Tuning a nanobody against the thiamine biosynthesis protein ThiS

The target, ThiS from Actinomycetes: MVTIVVPSVWTADRRSYFTVQEGPLFEVLRRFVAQRPECRGRVFGADGEPLMFVNVSVDDRMVPRRERAGTVVPAGSTVILISPIAGG

The starting nanobody: QVQLQESGGGLVQAGGSLRLSCAASERLSSDSTVGWFRQGPGKEREFAAAIRLKGGSTYYADSVKGRFTISRDNDKNTVYLQMNSLKPDDTAVYYCAAPKSSGGYISIDPDFYEYWGQGTQVTVSS

Co-folded model of the target and the binder:
Amino acid sequence: MVTIVVPSVWTADRRSYFTVQEGPLFEVLRRFVAQRPECRGRVFGADGEPLMFVNVSVDDRMVPRRERAGTVVPAGSTVILISPIAGG
Amino acid sequence: QVQLQESGGGLVQAGGSLRLSCAASERLSSDSTVGWFRQGPGKEREFAAAIRLKGGSTYYADSVKGRFTISRDNDKNTVYLQMNSLKPDDTAVYYCAAPKSSGGYISIDPDFYEYWGQGTQVTVSS
């Protein structure tokens, strides 16, 4: 299992932490969206590709956009999704 | 510059076992990853297994899962690939690889890896 951390403003109940099965990064992201369908538009574009402006970190390492397709999230890891839009 | 050296390849009968070693010329960063790739006759290089040196997390391609085990001995700067239940389709040149400096995550993409060994031939006969 892996932990997914999202901005609390993405969820109606303000939850930020979710647990999904480990594996390829895009499958991990799809599993998160399956648990929280209201977040789909925050993670994926209308074309089904991950949004460019959402930053993805695996175990405190930023994963560049070009490397995401090859990235694997092993069991016990934490994936952090970061929106560049800040309040303020 | 890190140099990687594979050893342990050879000829083995189907159902047999081999243990490959990947020795690094100097201590790899604890943040690094070591991957094993293979290239069969007339095929592209494909991912087999990888291990993160920090924490020891592993990942395996579906084609080798349950038969291959990757491990590390940090004191010897060596990563191992134990290959059991070998099949003729496992015949390939096996390469170990490491990213240049800061690959703290596992990747199946060969372009992620900067340093490559020369390869060791594994041939599985029926």

The site on ThiS consists mostly of loops, spanning Glu22 to Pro24, Val58 to Pro64 and Glu67 to Ala75. The nanobody's CDR3 lies along the last stretch, hydrogen bonding to the backbone of the target's Gly70 and Val72, while CDR2 reaches the target's Asp59, Val72 and Pro74. Both chains are numbered sequentially, without an antibody numbering scheme. All structures and effects described here are computed predictions about the interface, not measurements. Every mutation is in the nanobody, and each mutant is built on and compared with the current lead, initially the starting sequence.

I106P changes a CDR3 isoleucine that rests on the target's Val72 and shares a backbone hydrogen bond with it. The predicted effect is strongly negative, and no reliable binding pose emerges. Proline has no amide hydrogen to donate and restricts the backbone, so it probably disrupts the pairing of the two chains.

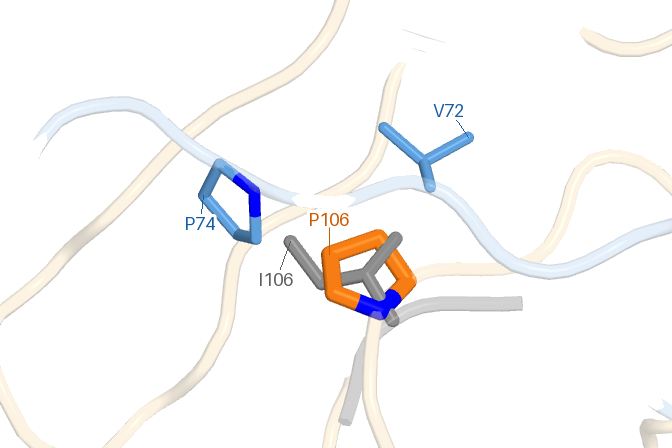
I106P beside the target's Val72 and Pro74, with the old side chain gray, the new one orange and target residues blue. The close-ups each come from a single predicted structure, whose polar contacts are dashed; some don't hold up in repeat predictions, and the text doesn't count them.

S57Y replaces a CDR2 serine that touches only the target's Pro74. It is expected to enhance affinity greatly, and this mutant becomes the current lead. Tyr57 lies against the target's Glu22, Pro74 and Ala75, its broad ring likely covering surface that serine cannot reach. The nanobody's Arg52, Tyr59 and Tyr105 also gain contact with the target's Pro74, Pro24 and Val58, respectively, although its Asp31 loses a salt bridge to the target's Arg61.

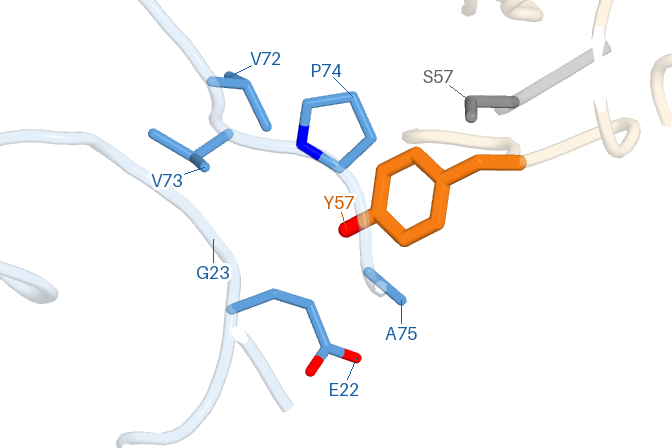
S57Y with the target's Glu22, Pro74 and Ala75.

Next come Y59E, G104S and Y105E together. Tyr59 sits on the target's Pro24 and Val72, and Gly104 grazes its Asp59, Pro74 and Ser77. Tyr105 covers the target's Val58, Arg61, Val63 and Thr71 and hydrogen bonds to its Glu67. The mutant is expected to reduce affinity sharply and cannot be placed with confidence. A plausible cause is putting negative charges on largely nonpolar patches, one beside the target's Glu67.

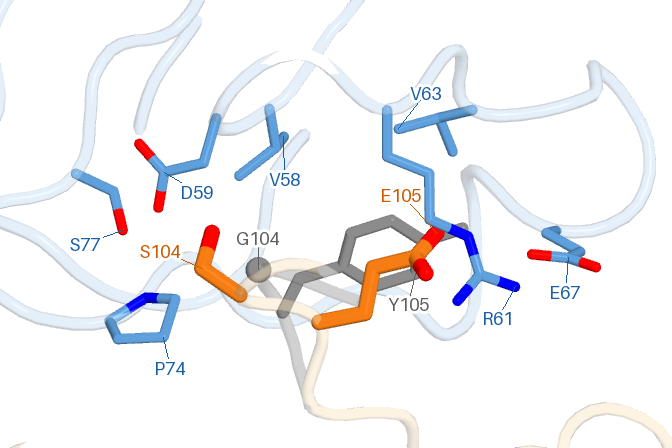
Y105E and G104S laid onto the lead's pose, near the target's Val58, Asp59, Val63 and Glu67.

Another mutant combines R52I, Y59H and S102E. Arg52 forms a salt bridge with the target's Asp59 and touches its Pro74, Tyr59 covers its Pro24 and Val72, and Ser102 makes a backbone hydrogen bond to its Arg61. A large negative effect is predicted. Ile52 keeps only Pro74, His59 keeps only Val72, and Glu102 scarcely reaches Arg61. Each position gives something up, so the blame cannot be assigned to one.

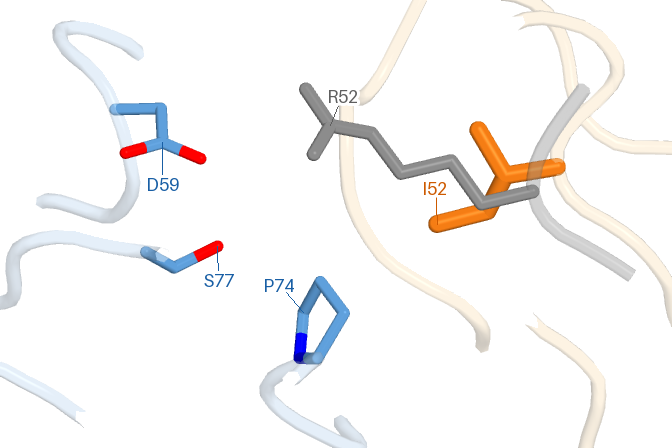
R52I near the target's Asp59, Pro74 and Ser77.

R52E, Y57L, Y59E and F112D alter the arginine paired with the target's Asp59, both CDR2 tyrosines that cover its Glu22, Pro24 and Val72 to Ala75 region, and a phenylalanine that brushes its Arg61 and Glu67. Affinity is expected to fall steeply, with no dependable pose. Adding acids near an already acidic site while removing aromatic rings probably costs both charge complementarity and packing.

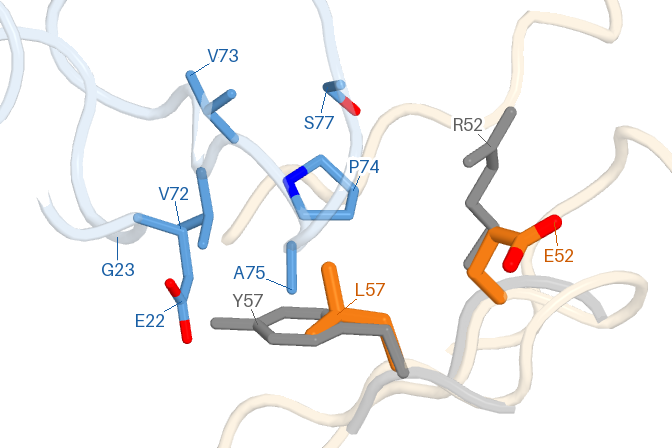
Y57L and R52E laid onto the lead's pose, near the target's Glu22, Pro74, Ala75 and Ser77.

I108N changes a residue that leans on the target's Gly70 and shares a backbone hydrogen bond with it. The predicted effect is large and negative. Asn108 retains both interactions, so the contacts do not explain the loss. Perhaps a hydrophobic side chain here helps hold CDR3 in shape.

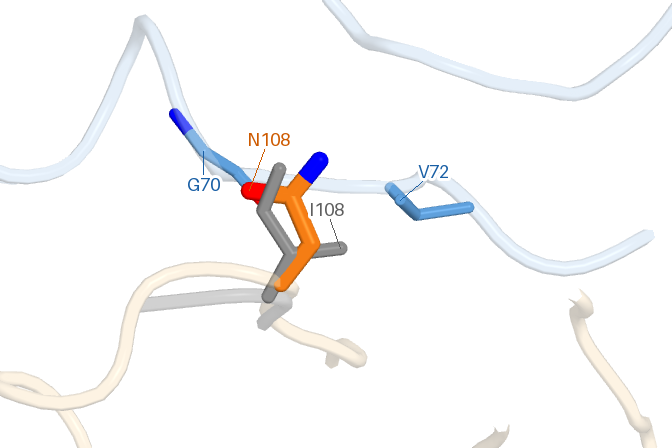
I108N beside the target's Gly70 and Val72.

S101Q lengthens a serine that makes a backbone hydrogen bond to the target's Arg61. The predicted effect is neutral, and the lead stays. Gln101 only skims Arg61, which suggests that this bond contributes little.

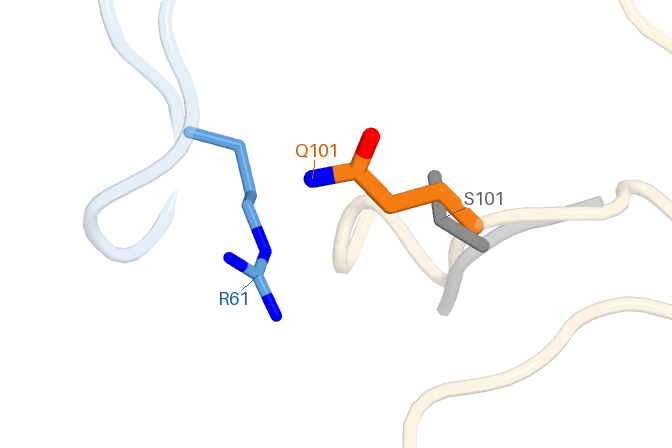
S101Q with the target's Arg61.

G104Q, Y105T and F112S change the glycine near the target's Asp59, the tyrosine spanning its Val58 to Thr71, and the phenylalanine near its Glu67. Together they are expected to reduce affinity. Gln104 meets Asp59, but the nanobody's Arg52 loses its salt bridge there, and Ser112 makes no lasting contact. Thr105 keeps only the target's Val58 and Thr71, probably being too short to fill the tyrosine's place.

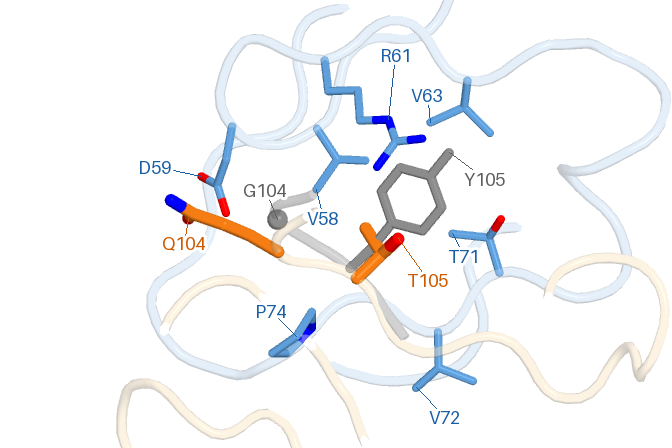
Y105T and G104Q among the target's Val58, Asp59, Val63 and Thr71.

S102P, G104T and Y105Q again alter that glycine and tyrosine, now with the serine bonded to the target's Arg61. The predicted effect is negative. Thr104 hydrogen bonds to the target's Asp59, while the nanobody's Arg52 loses that partner and Pro102 loses Arg61. Gln105 touches only the target's Thr71, suggesting that a flexible polar chain is a poor substitute for the ring.

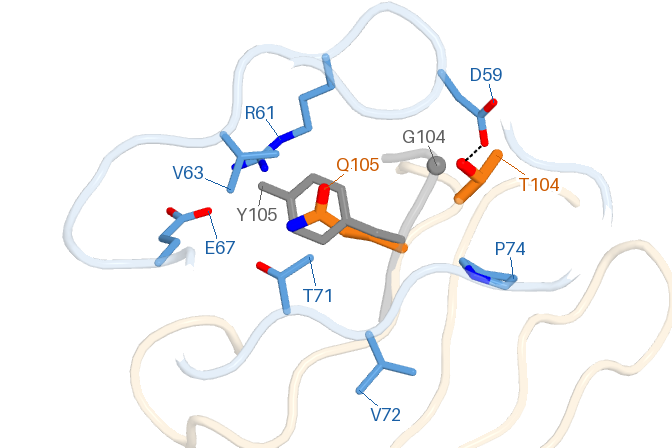
Y105Q and G104T near the target's Asp59, Val63, Glu67 and Thr71.

S102P is then tested alone, at the serine with the backbone hydrogen bond to the target's Arg61. Affinity is expected to stay about the same. Pro102 makes only a glancing contact, so the bond seems dispensable, and the preceding loss more likely arose at positions 104 and 105.

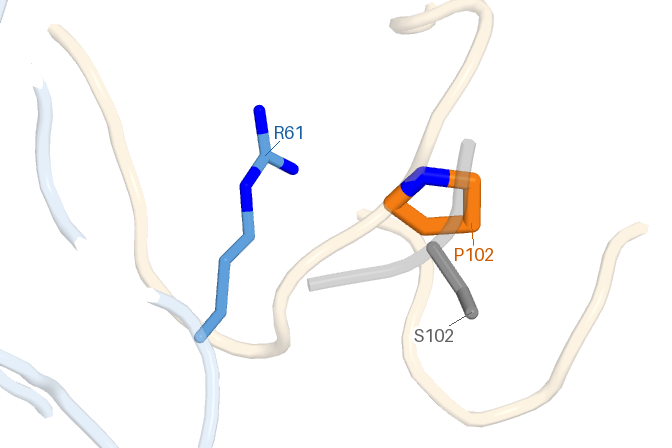
S102P with the target's Arg61.

Y105N changes only the tyrosine that covers the target's Val58, Arg61, Val63 and Thr71 and bonds to its Glu67. It is expected to reduce affinity greatly. Asn105 barely reaches the two valines. The nanobody's Arg52 and Tyr57 also slip off the target's Pro74 and Glu22, respectively, though its Asp31 regains the salt bridge to Arg61. The ring appears both to cover a hydrophobic patch and to seat the rest of the interface.

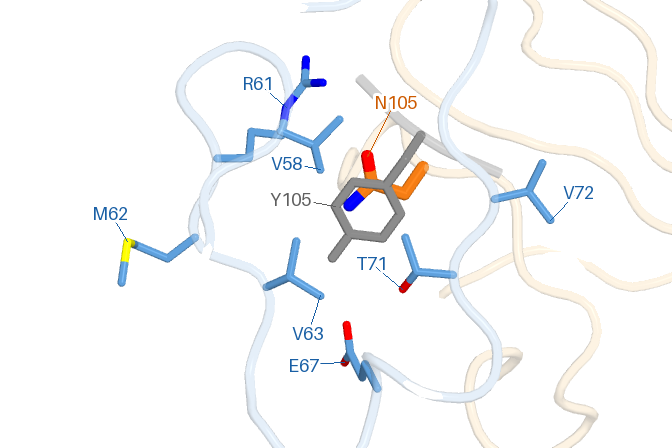
Y105N among the target's Val58, Arg61, Val63, Glu67 and Thr71.

S101R, I108N and F112W replace the serine bonded to the target's Arg61, the isoleucine on its Gly70 and the phenylalanine near its Glu67. The predicted effect is strongly negative. Trp112 packs against Glu67 and hydrogen bonds to it, Arg101 grazes the target's Pro64 and Glu67, and Asn108 keeps the old contacts. Since I108N alone carries a large predicted penalty, it is the likeliest cause.

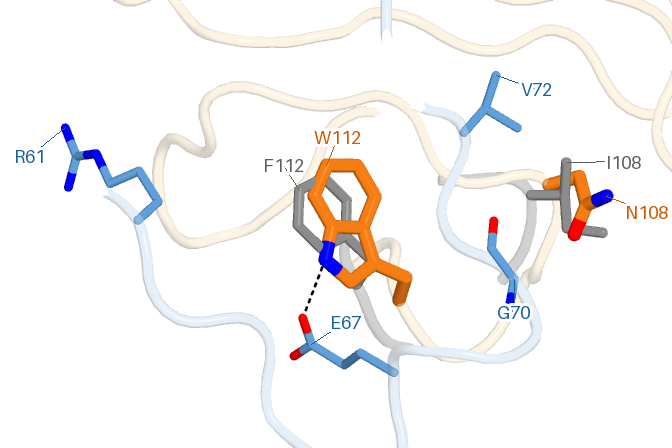
I108N and F112W near the target's Arg61, Glu67 and Gly70.

S102A, Y105F and D109H change the other serine bonded to the target's Arg61, the tyrosine bonded to its Glu67, and an aspartate lightly touching its Arg66 and Gly70. This combination is expected to reduce affinity. Ala102 keeps the backbone bond, His109 rests on Gly70, and the nanobody's Arg52 gains a hydrogen bond to the target's Ser77. Phe105 preserves the packing but cannot bond to Glu67. The missing hydroxyl may matter, although D109H could also contribute.

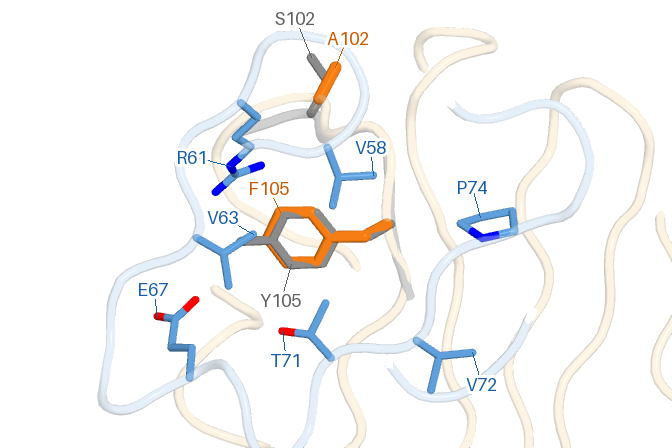
Y105F and S102A with the target's Val58, Arg61, Val63 and Glu67.

G104T alone adds a side chain where glycine just brushes the target's Asp59, Pro74 and Ser77. No appreciable change in affinity is predicted. Thr104 packs against Asp59 and hydrogen bonds to the backbone of the target's Val58, so there is room, but the new contacts bring no net benefit. This points to Y105Q as the likely problem in the earlier mutant carrying G104T.

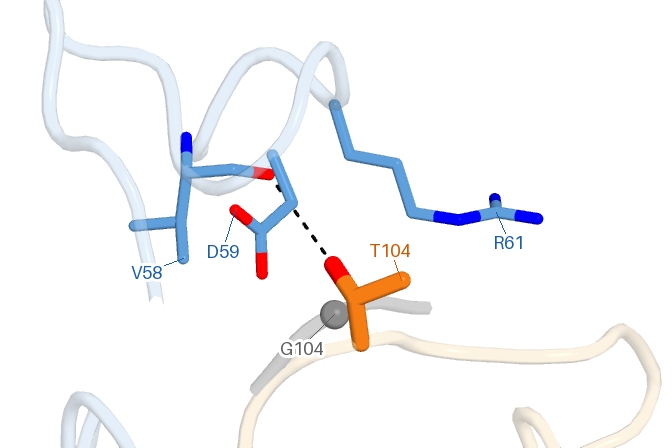
G104T beside the target's Val58, Asp59 and Arg61.

S101N, S102L, I106T and S107D alter both serines bonded to the target's Arg61, the isoleucine paired with its Val72, and a serine close to its Gly70. The predicted effect is severely negative, and the pose is uncertain. Making the segment that pairs with the target's backbone more polar and acidic may be responsible, but these mutations are not tested separately.

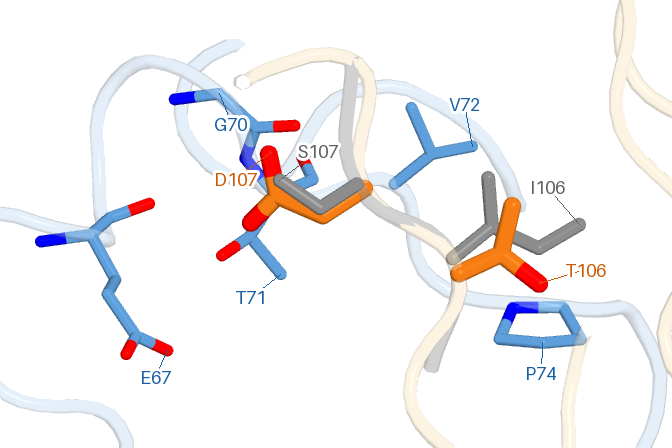
I106T and S107D laid onto the lead's pose, near the target's Glu67, Gly70 and Val72.

G104P, Y105I and F112W return to the glycine near the target's Asp59, the tyrosine over its Val58 and Val63, and the phenylalanine near its Glu67. Affinity is expected to decline. Pro104 contacts the target's Val58, Asp59 and Arg61, and Trp112 contacts Glu67, but the nanobody loses its Arg52 salt bridge and Ser102 hydrogen bond. Ile105 reaches only the target's Val58 and Thr71, suggesting that hydrophobicity without the tyrosine's reach is insufficient.

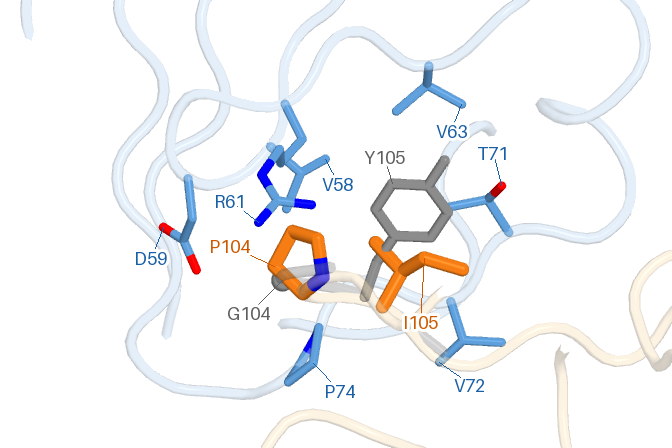
Y105I and G104P among the target's Val58, Asp59, Arg61 and Thr71.

S101R, G103T, G104N and I106L change a serine bonded to the target's Arg61, glycines lying near its Arg61 and Asp59, and the isoleucine on its Val72. The predicted effect is positive, and all four pass into the current lead. Asn104 bonds to the backbone of Asp59 and packs against it and Arg61. Leu106 keeps the backbone bond to Val72 while its side chain meets the target's Pro74. Arg101 and Thr103 make no stable contact, and the nanobody's Arg52 lets go of Asp59 and Pro74, as its Tyr105 does of Arg61. The new packing may outweigh these losses, but no single mutation can be credited.

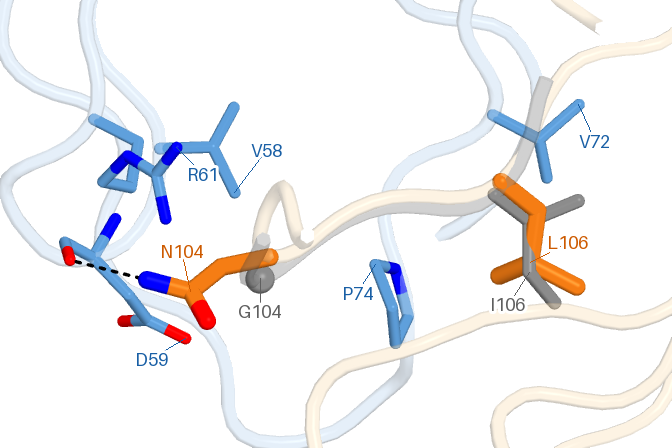
I106L and G104N with the target's Asp59, Arg61, Val72 and Pro74.

T33S, S102Q and N104G change a CDR1 threonine with no regular target contact, a serine now just grazing the target's Arg61, and the asparagine on its Asp59 and Arg61. The mutant is expected to enhance affinity and becomes the current lead. Gln102 makes a backbone hydrogen bond to Arg61, Ser33 stays clear, and Gly104 only brushes the target's Pro74, where the nanobody's Arg52 takes over from Leu106. The contacts do not clearly explain the gain, but Asn104 is evidently not required.

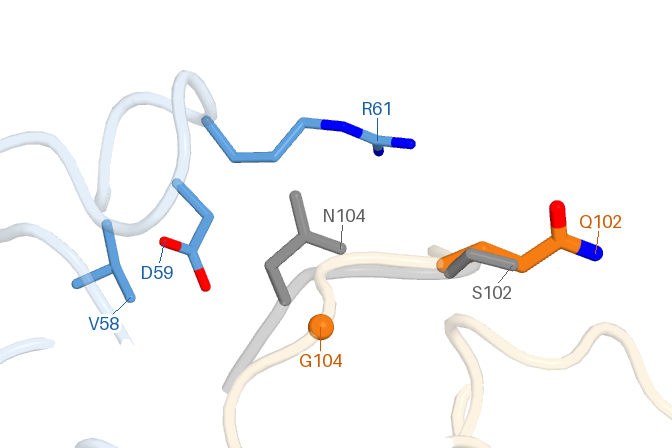
N104G and S102Q near the target's Val58, Asp59 and Arg61.

Y59F removes the hydroxyl from the tyrosine on the target's Pro24 and Val72. The predicted effect is negligible, and the lead keeps tyrosine. Phe59 makes the same contacts, so the ring probably does the work here.

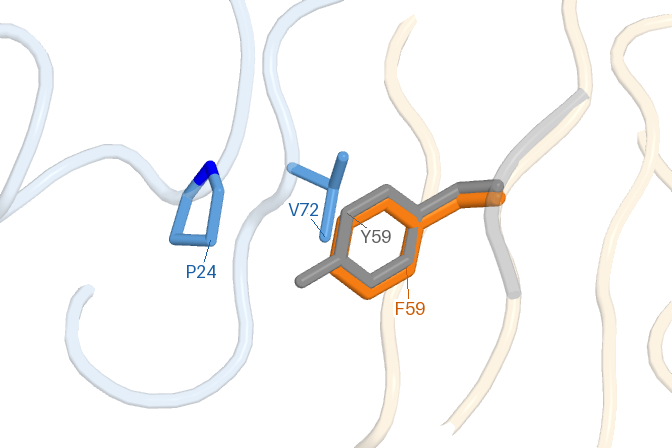
Y59F with the target's Pro24 and Val72.

The best design overall carries T33S, S57Y, S101R, S102Q, G103T and I106L, and is expected to have much higher affinity than the start. Its sequence is: QVQLQESGGGLVQAGGSLRLSCAASERLSSDSSVGWFRQGPGKEREFAAAIRLKGGYTYYADSVKGRFTISRDNDKNTVYLQMNSLKPDDTAVYYCAAPKRQTGYLSIDPDFYEYWGQGTQVTVSS

In its confidently modelled complex, the nanobody's Asp31, Arg52 and Arg101 form salt bridges with the target's Arg61, Asp59 and Glu67, respectively. Arg101 also rests on the target's Pro64, though neither of its contacts was steady when it entered the lead.

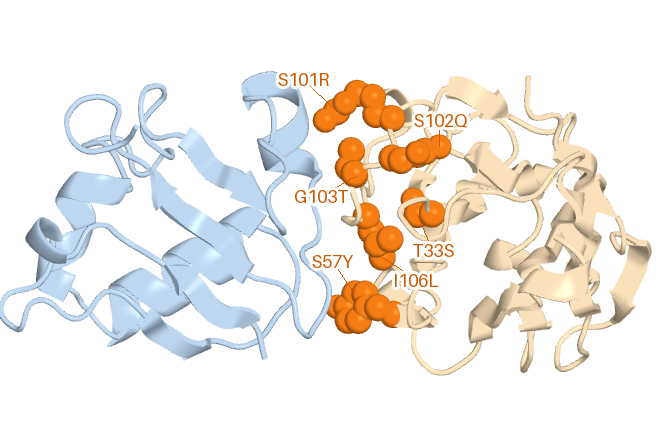
The final complex, with the target pale blue, the nanobody pale orange and side chains that differ from the start as orange spheres.

Against ThiS, the predictions favor aromatic cover of the exposed nonpolar patches. That means tyrosine at nanobody position 57 over the target's Glu22, Pro74 and Ala75, tyrosine or phenylalanine at 59 over its Pro24 and Val72, and tyrosine at 105, spanning its Val58, Val63 and Thr71 and bonding to its Glu67. They also favor a CDR3 backbone paired with the target's Gly70 and Val72, with isoleucine or leucine at nanobody position 106 and isoleucine at 108. Arginines at 52 and 101 suit the target's acids, though their individual value is unproven, and positions 101, 102 and 104 tolerate some variation. The predictions argue against proline at 106, asparagine at 108, smaller residues at 105, and combinations that replace the interface's aromatic rings with acids.